# A nanobody against an Entamoeba nucleoplasmin-like protein

The starting design is a 119-residue nanobody (VHH) that lays its CDR3 alongside a strand of the target, a nucleoplasmin-like domain-containing protein from Entamoeba. All structures here are computed, so every effect on binding is a prediction and not a measurement.

Target sequence: MEVENYFEIVPAGNMATVQIVEGFALDFFNIALQPSEDQSNSVKVFMVKDEKPILLCILDEKAGMYQIKTNIEIETGSRVIFQVIGKGTVTFSGITYKTNFDDGACSCEECGMEEADSGEEEISNE

Starting design: QVQLQESGGGLVQAGGSLRLSCAASGFTVSDYDMGWYRQAPGKEREFVAWIGPDGRTLYADSVKGRFTISRDNAKNTVYLQMNSLKPEDTAVYYCARERKIRAGYTTYWGQGTQVTVSS

Predicted complex (target, then binder):
Amino acid sequence: MEVENYFEIVPAGNMATVQIVEGFALDFFNIALQPSEDQSNSVKVFMVKDEKPILLCILDEKAGMYQIKTNIEIETGSRVIFQVIGKGTVTFSGITYKTNFDDGACSCEECGMEEADSGEEEISNE
Amino acid sequence: QVQLQESGGGLVQAGGSLRLSCAASGFTVSDYDMGWYRQAPGKEREFVAWIGPDGRTLYADSVKGRFTISRDNAKNTVYLQMNSLKPEDTAVYYCARERKIRAGYTTYWGQGTQVTVSS
């Protein structure tokens, strides 16, 4: 199973859409709030599915709530939105991986692999 | 920190013009595919215009000939010049940065700016 690290940094007031192509999935395991000097950051973190916001967590510096562990899978071929409301910036951490090769007996070159995955990725640390 | 800030929206009469701006920070706009999308009440967010790192542009059929996407690399800003506006152009307009990943792609959205075209 080919696994790649996935990180998404989303400031409050912004959204990120993740489109997962067929044959891949995304699992994310952690949501973390960036600390501030005055300890005033506080966010509500949503995943929007089928136009319905699903509250994943509330992180709040004054309450000492800086992160949660998650176990959420974004299924193959799906599109989801991460939305952050409040003050601060959050990082989603996880992995992406291929799903259509998990049962083992694949005739490798005919499994639909193609060259289009050579694109360059950048992850902003800011 | 990556940020997109839209401005330039407002109320305008049909046939009029607006210029939307998207000021970016935390990354260089000329390194990414940048776009404008819009969302009218009760409708899905739809593609409007796109500009790639090489300067190539694409437009939705509904706006071709009326809208022009451009960028100013010195100001790290992307623009949407909207001419000959129609009431059906009424929507919240969002600036977007596209990032390709192996498993697909992600779109980073601004907060949006309202454009209202009165008849």

Numbering is sequential along each chain, with no antibody scheme applied, and all edits are to the binder. Binder Ala103, Tyr105, Thr107 and framework Trp109 pair backbone to backbone with target Val21, Gln19, Thr17 and Met15, respectively. Beside this ladder of hydrogen bonds, binder Ile101 rests on target Tyr6 and Glu121. Binder Arg99 forms a salt bridge with target Glu8, and Arg102 does the same with target Glu2 and Glu4.

## CDR3 and the target's N-terminal residues

In round 1, R102E+A103E+T107I appears to impair predicted binding to the target. The edits remove Arg102's salt bridges and put a charge where Ala103 lay against target Phe24 and Thr96. Either could be costly, but the variant cannot be placed reliably and no edit is tested alone. The starting design remains the working design.

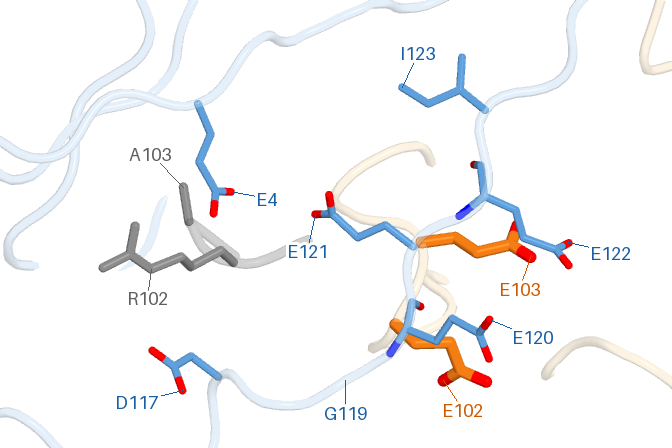
R102E and A103E laid onto the earlier pose near target Glu4 and Glu121, with old side chains gray, new ones orange and target residues blue. Only one of the repeated predictions is pictured each time, with dashes for its possible hydrogen bonds; some don't hold up in repeat predictions, and the text doesn't count them.

Relative to the working design, R99F+R102Y+Y108A in round 2 is predicted to disfavor complex formation. Both arginines give up the charge that paired them with target glutamates, and Tyr108 loses the side chain that met target Pro11 and Asn14. No dependable pose emerges to show which loss matters, and the edits are dropped.

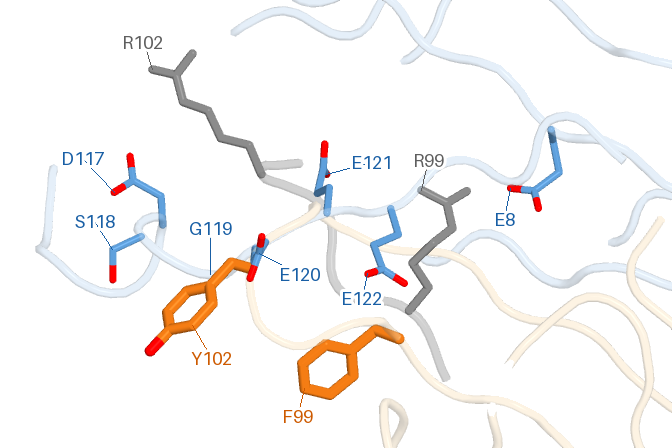
R102Y and R99F laid onto the earlier pose, with target Glu8 and the stretch from Asp117 to Glu122.

The I101W variant of round 3 is expected to bind the target more avidly than the working design. Where isoleucine touched target Tyr6 and Glu121, tryptophan spans target Tyr6, Val18, Ile20 and Thr96. Its broad ring probably covers this largely nonpolar patch more fully. The pose also shifts: binder Thr106 and Tyr108 gain hydrogen bonds to target Glu8, and Tyr108 leaves target Pro11 and Asn14 for Ala16. I101W is carried forward.

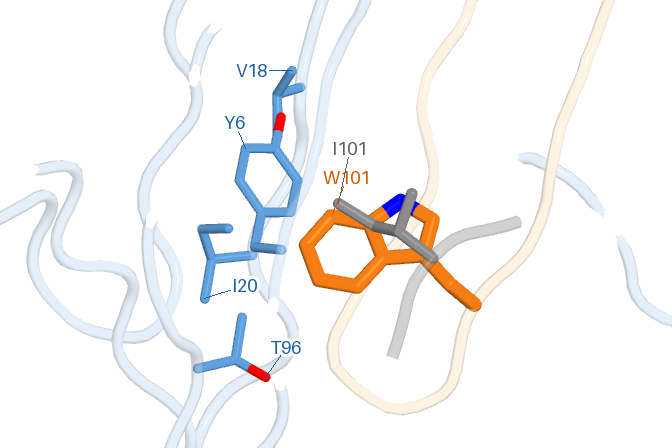
I101W with target Tyr6, Val18, Ile20 and Thr96, the old binder laid onto the new pose.

Swapped into the working design in round 4, L58A+R102Y is predicted to boost binding. Tyr102 still lies against target Glu4 and Phe24. It gives up arginine's salt bridges but also removes a positive charge near target Lys98, which may compensate. In the adjusted pose, Arg99 gains a hydrogen bond to the backbone of target Phe7. Position 58 in CDR2 has no lasting target contact before or after, though an indirect contribution is possible. Both edits are kept.

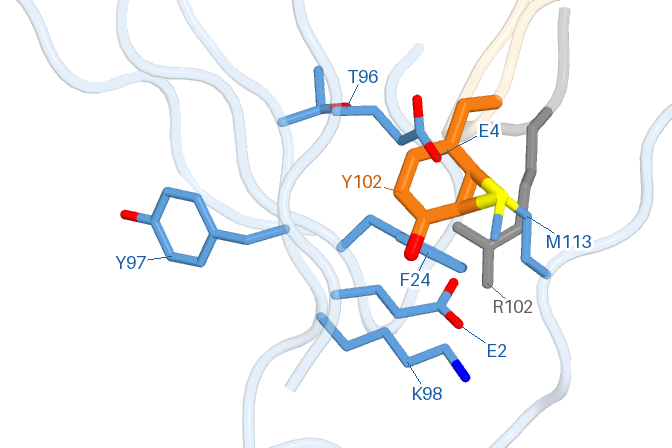
R102Y among target Glu2, Glu4, Phe24 and Lys98.

## The nonpolar patch and target Glu8

Round 5 assesses E98L+W101V, and the variant is predicted to bind far less strongly than the working design. Binder Glu98 had no stable contact with the target, whereas Trp101 covered the patch around target Tyr6 and Ile20. The much smaller valine is the natural suspect, although this pair of edits, which yields no trustworthy pose, cannot establish that.

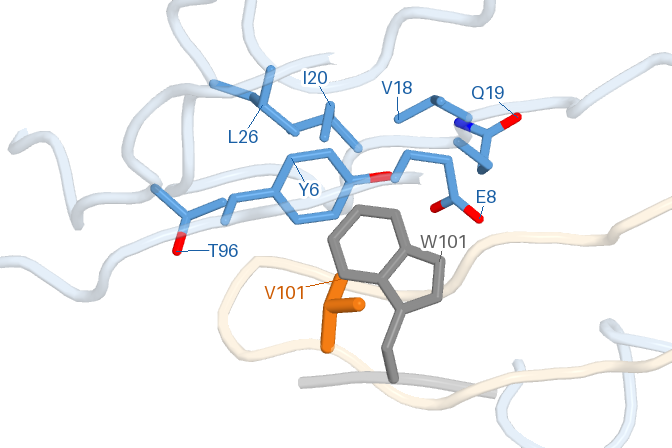
W101V facing target Tyr6, Val18, Ile20 and Thr96.

In round 6, Y102L+T106N+Y108W appears to impair modeled binding severely. Thr106 and Tyr108 both donated hydrogen bonds to target Glu8, and their replacements carry donors in different places. Leucine also removes the ring that lay on target Glu4 and Phe24. A disturbed fit around Glu8 is plausible, but the variant's position on the target is uncertain.

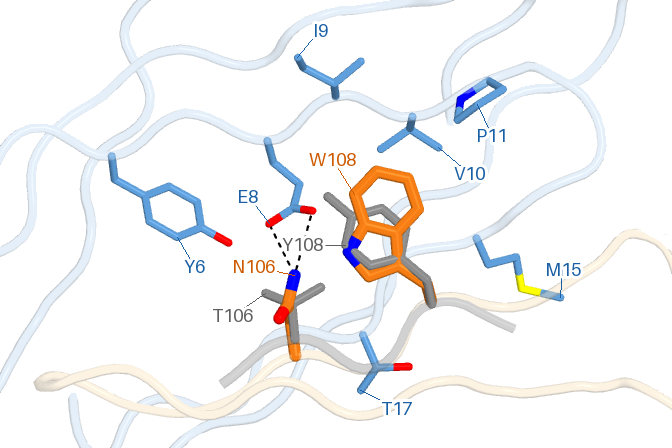
Y108W and T106N near target Glu8, Ile9, Pro11 and Thr17.

Compared with the working design, Y108F in round 7 is computed to disfavor complex formation. This edit removes only a hydroxyl. The ring still meets target Ala16, but the pose moves, the hydrogen bonds to target Glu8 and the Ile9 backbone disappear, and contact with Ile9 is lost. The hydroxyl probably helps hold this end of CDR3 in place, and Tyr108 stays.

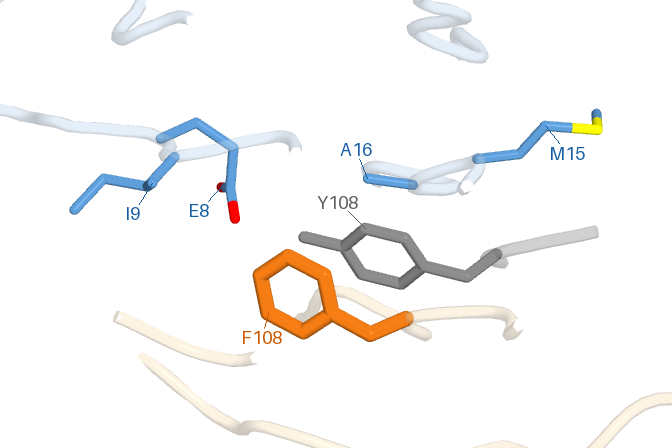
Y108F beside target Glu8, Ile9, Met15 and Ala16.

The R99N+W101F+T107H variant of round 8 is predicted to bind less avidly than the working design. Despite a change in pose, Phe101 reaches the same target residues as tryptophan, and His107 keeps the backbone bond to target Thr17. Asn99, however, only grazes target Glu8 and loses the bond to the target's Phe7 backbone. The missing salt bridge is a reasonable explanation, though the smaller ring at 101 or the histidine may also count.

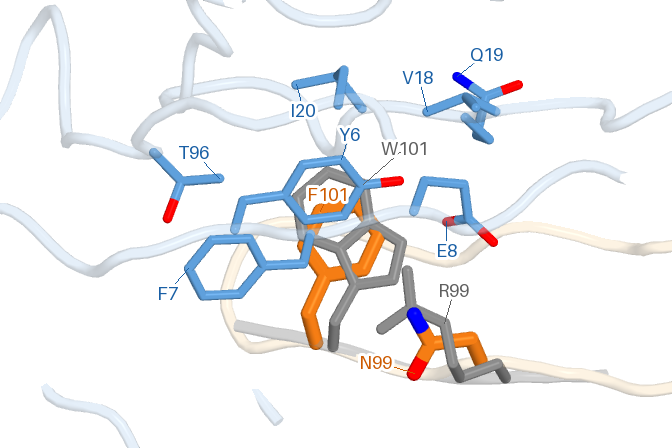
W101F and R99N with target Tyr6, Phe7, Glu8 and Ile20.

## The outer loops and the middle of CDR3

Introduced in round 9, D31N is not expected to alter binding appreciably. Neither aspartate nor asparagine at this CDR1 position engages the target consistently, which fits the charge making little difference. The working design keeps Asp31.

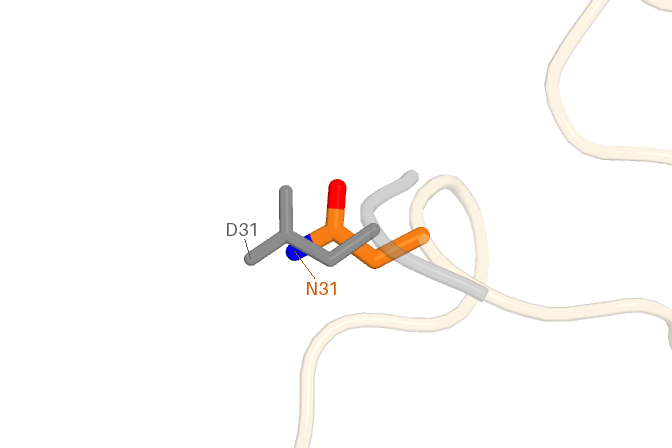
D31N, with no target residue close enough to be drawn.

Round 10 tests W50R+A103G+G104L, which is modeled as binding less strongly than the working design. Leu104 reaches target Val18, Ile20, Leu26 and Thr96, and Arg50 bonds to the backbone of target Glu121. Against that, Gly103 keeps its backbone pairing but no longer touches target Phe24 or Thr96. As the binder shifts, Arg99 loses target Phe7 and Glu8, Trp101 loses target Val18, and binder Glu44 approaches the like-charged target Glu51. The new contacts apparently do not repay those lost.

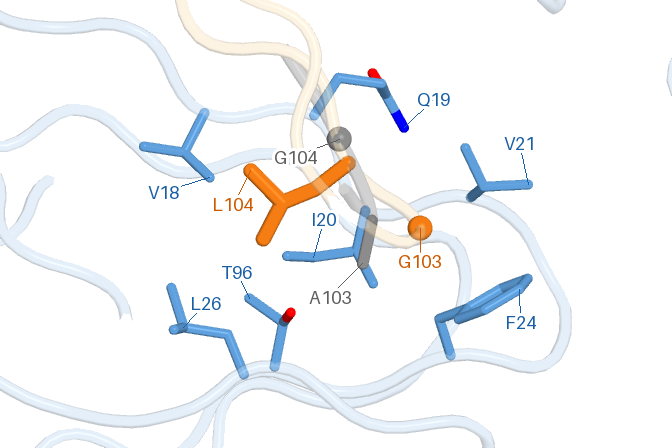
G104L and A103G against target Val18, Ile20, Phe24, Leu26 and Thr96.

In round 11, W101V alone appears to impair predicted binding greatly, and no well-defined pose remains. This isolates one edit from round 5 and shows that it suffices for a large predicted loss. Valine is nonpolar but presumably too short to span the surface from target Tyr6 to Ile20 and Thr96.

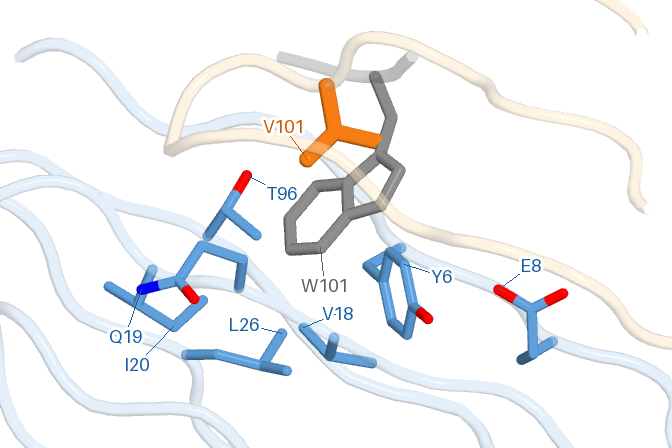
W101V with target Tyr6, Val18, Ile20, Leu26 and Thr96.

Relative to the working design, W50N+G104W+Y108H in round 12 is predicted to strongly disfavor complex formation. Gly104 only brushed target Gln19, Ile20 and Val21, and a tryptophan there may crowd the loop. Histidine at 108 lacks the hydroxyl examined in round 7, while Trp50 had no regular target partner. Without a reliable pose, these explanations remain tentative.

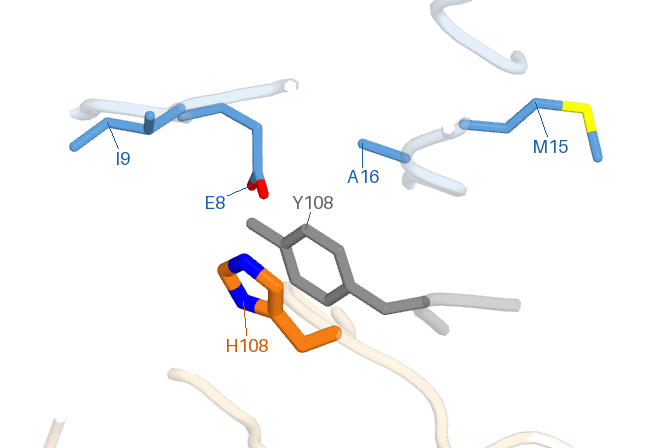
Y108H near target Glu8, Ile9, Met15 and Ala16.

The R99I+G104L+Y105M variant of round 13 is expected to bind far less avidly than the working design. Isoleucine cannot form Arg99's salt bridge to target Glu8, methionine replaces the ring lying on target Gln19, and leucine adds bulk at 104. The modeled complex is too uncertain to separate these effects.

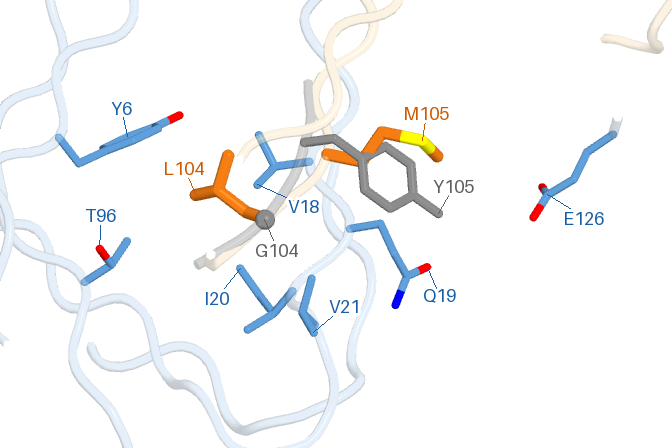
G104L and Y105M along target Val18, Gln19, Ile20 and Val21.

## The paired strand and the surface around target Phe24

Swapped into the working design in round 14, A103N+Y105S is predicted to impair binding sharply. Both backbone pairings survive, and Asn103 still touches target Phe24 while gaining a hydrogen bond to Thr96. Yet Ser105 no longer rests on target Gln19, and Tyr102 comes away from target Phe24 as the pose changes. This suggests that strand pairing needs support from side-chain packing.

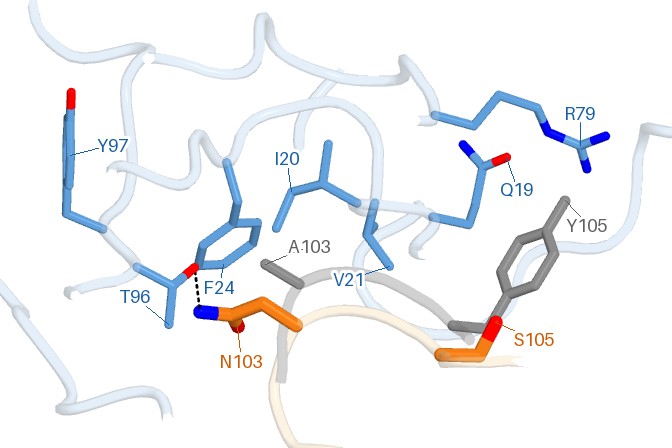
A103N and Y105S with target Gln19, Val21, Phe24 and Thr96.

Round 15 assesses Y32E+Y102D+A103V, and the variant is predicted to bind far more strongly than the working design. Val103 retains alanine's contacts with target Val21, Phe24 and Thr96 and extends to Ile20, plausibly filling the nonpolar surface better. Arg99 and Trp101 gain hydrogen bonds to target Tyr6, while Arg99 releases target Phe7, and Trp101 and Thr106 leave target Val18.

Neither Glu32 nor Asp102 holds a steady contact with the target, so a ring at 102 seems dispensable here. Valine offers the most visible explanation, but its effect is not isolated. All three edits enter the working design.

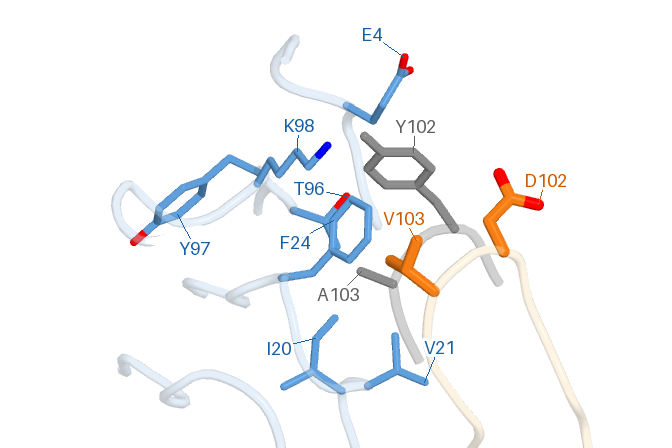
A103V and Y102D near target Glu4, Ile20, Phe24, Thr96 and Lys98.

In round 16, W101V+V103I+T106K appears to weaken computed binding drastically, leaving no credible pose. W101V was already damaging on its own and could account for this. The round therefore says little about enlarging Val103, or about putting lysine where Thr106 bonded to target Glu8.

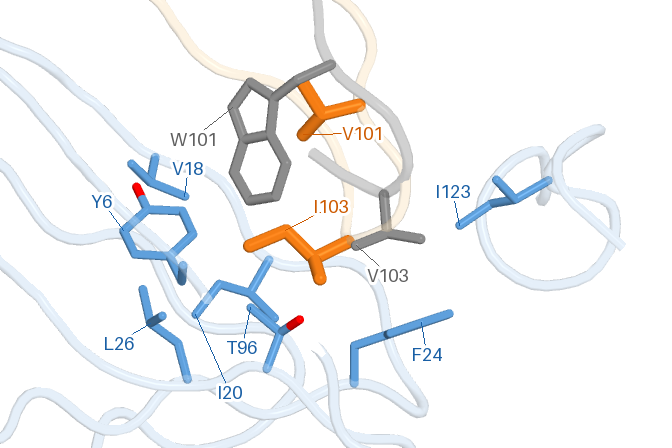
V103I and W101V facing target Tyr6, Ile20, Phe24 and Thr96.

Against the working design, W101M in round 17 is predicted to disfavor complex formation heavily. Trp101 lay on target Tyr6, Ile20 and Thr96 and hydrogen-bonded to Tyr6, whereas the variant settles into no clear position. Methionine is long and nonpolar but flexible, so the site probably favors a broad, rigid ring.

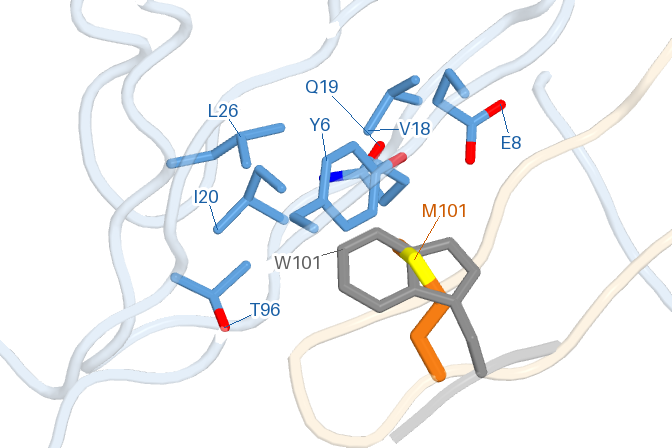
W101M among target Tyr6, Val18, Ile20 and Thr96.

The Y105G variant of round 18 is expected to bind much less avidly than the working design. The backbone bond to target Gln19 persists, but the packing against that residue is gone, as is Arg99's bond to target Tyr6. Glycine probably costs both contact surface and stiffness in the paired strand. Tyr105 stays.

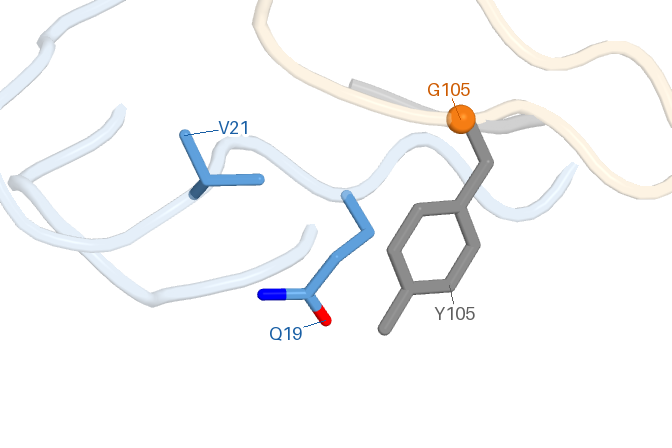
Y105G beside target Gln19 and Val21.

## The interface as a whole

The best design is the one from round 15, carrying Y32E+L58A+I101W+R102D+A103V relative to the start. It is predicted to bind far better than the starting design, and its interface is modeled with confidence.

Final design: QVQLQESGGGLVQAGGSLRLSCAASGFTVSDEDMGWYRQAPGKEREFVAWIGPDGRTAYADSVKGRFTISRDNAKNTVYLQMNSLKPEDTAVYYCARERKWDVGYTTYWGQGTQVTVSS

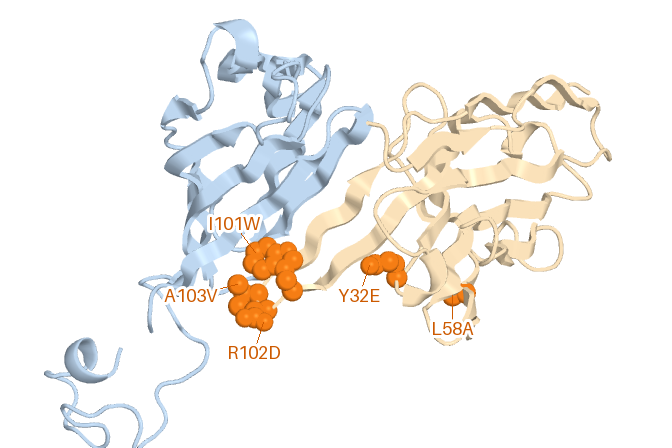
The final complex, with the target pale blue, the binder pale orange and side chains that differ from the start as orange spheres.

The predictions favor a binder whose positions 103, 105, 107 and 109 pair with the target strand from Val21 to Met15, backed by well-fitted side chains. Position 101 wants a large aromatic, with tryptophan the best tried, over target Tyr6, Ile20 and Thr96. A compact nonpolar residue such as valine suits 103, against target Ile20, Phe24 and Thr96, and tyrosine suits 105, on target Gln19. Around target Glu8, the preferred arrangement is the positive charge of Arg99 with the hydroxyls of Thr106 and Tyr108. Single edits support the choices at 101, 105 and 108, while those at 99, 103 and 106 rest on contacts and combined edits.

Binder positions 31, 32, 58 and 102 look more permissive. The predictions argue against valine or methionine at 101, stripping the side chain from 105 and removing the hydroxyl at 108. With less certainty, they also disfavor replacing Arg99, placing glycine or a polar residue at 103, and adding bulk at Gly104.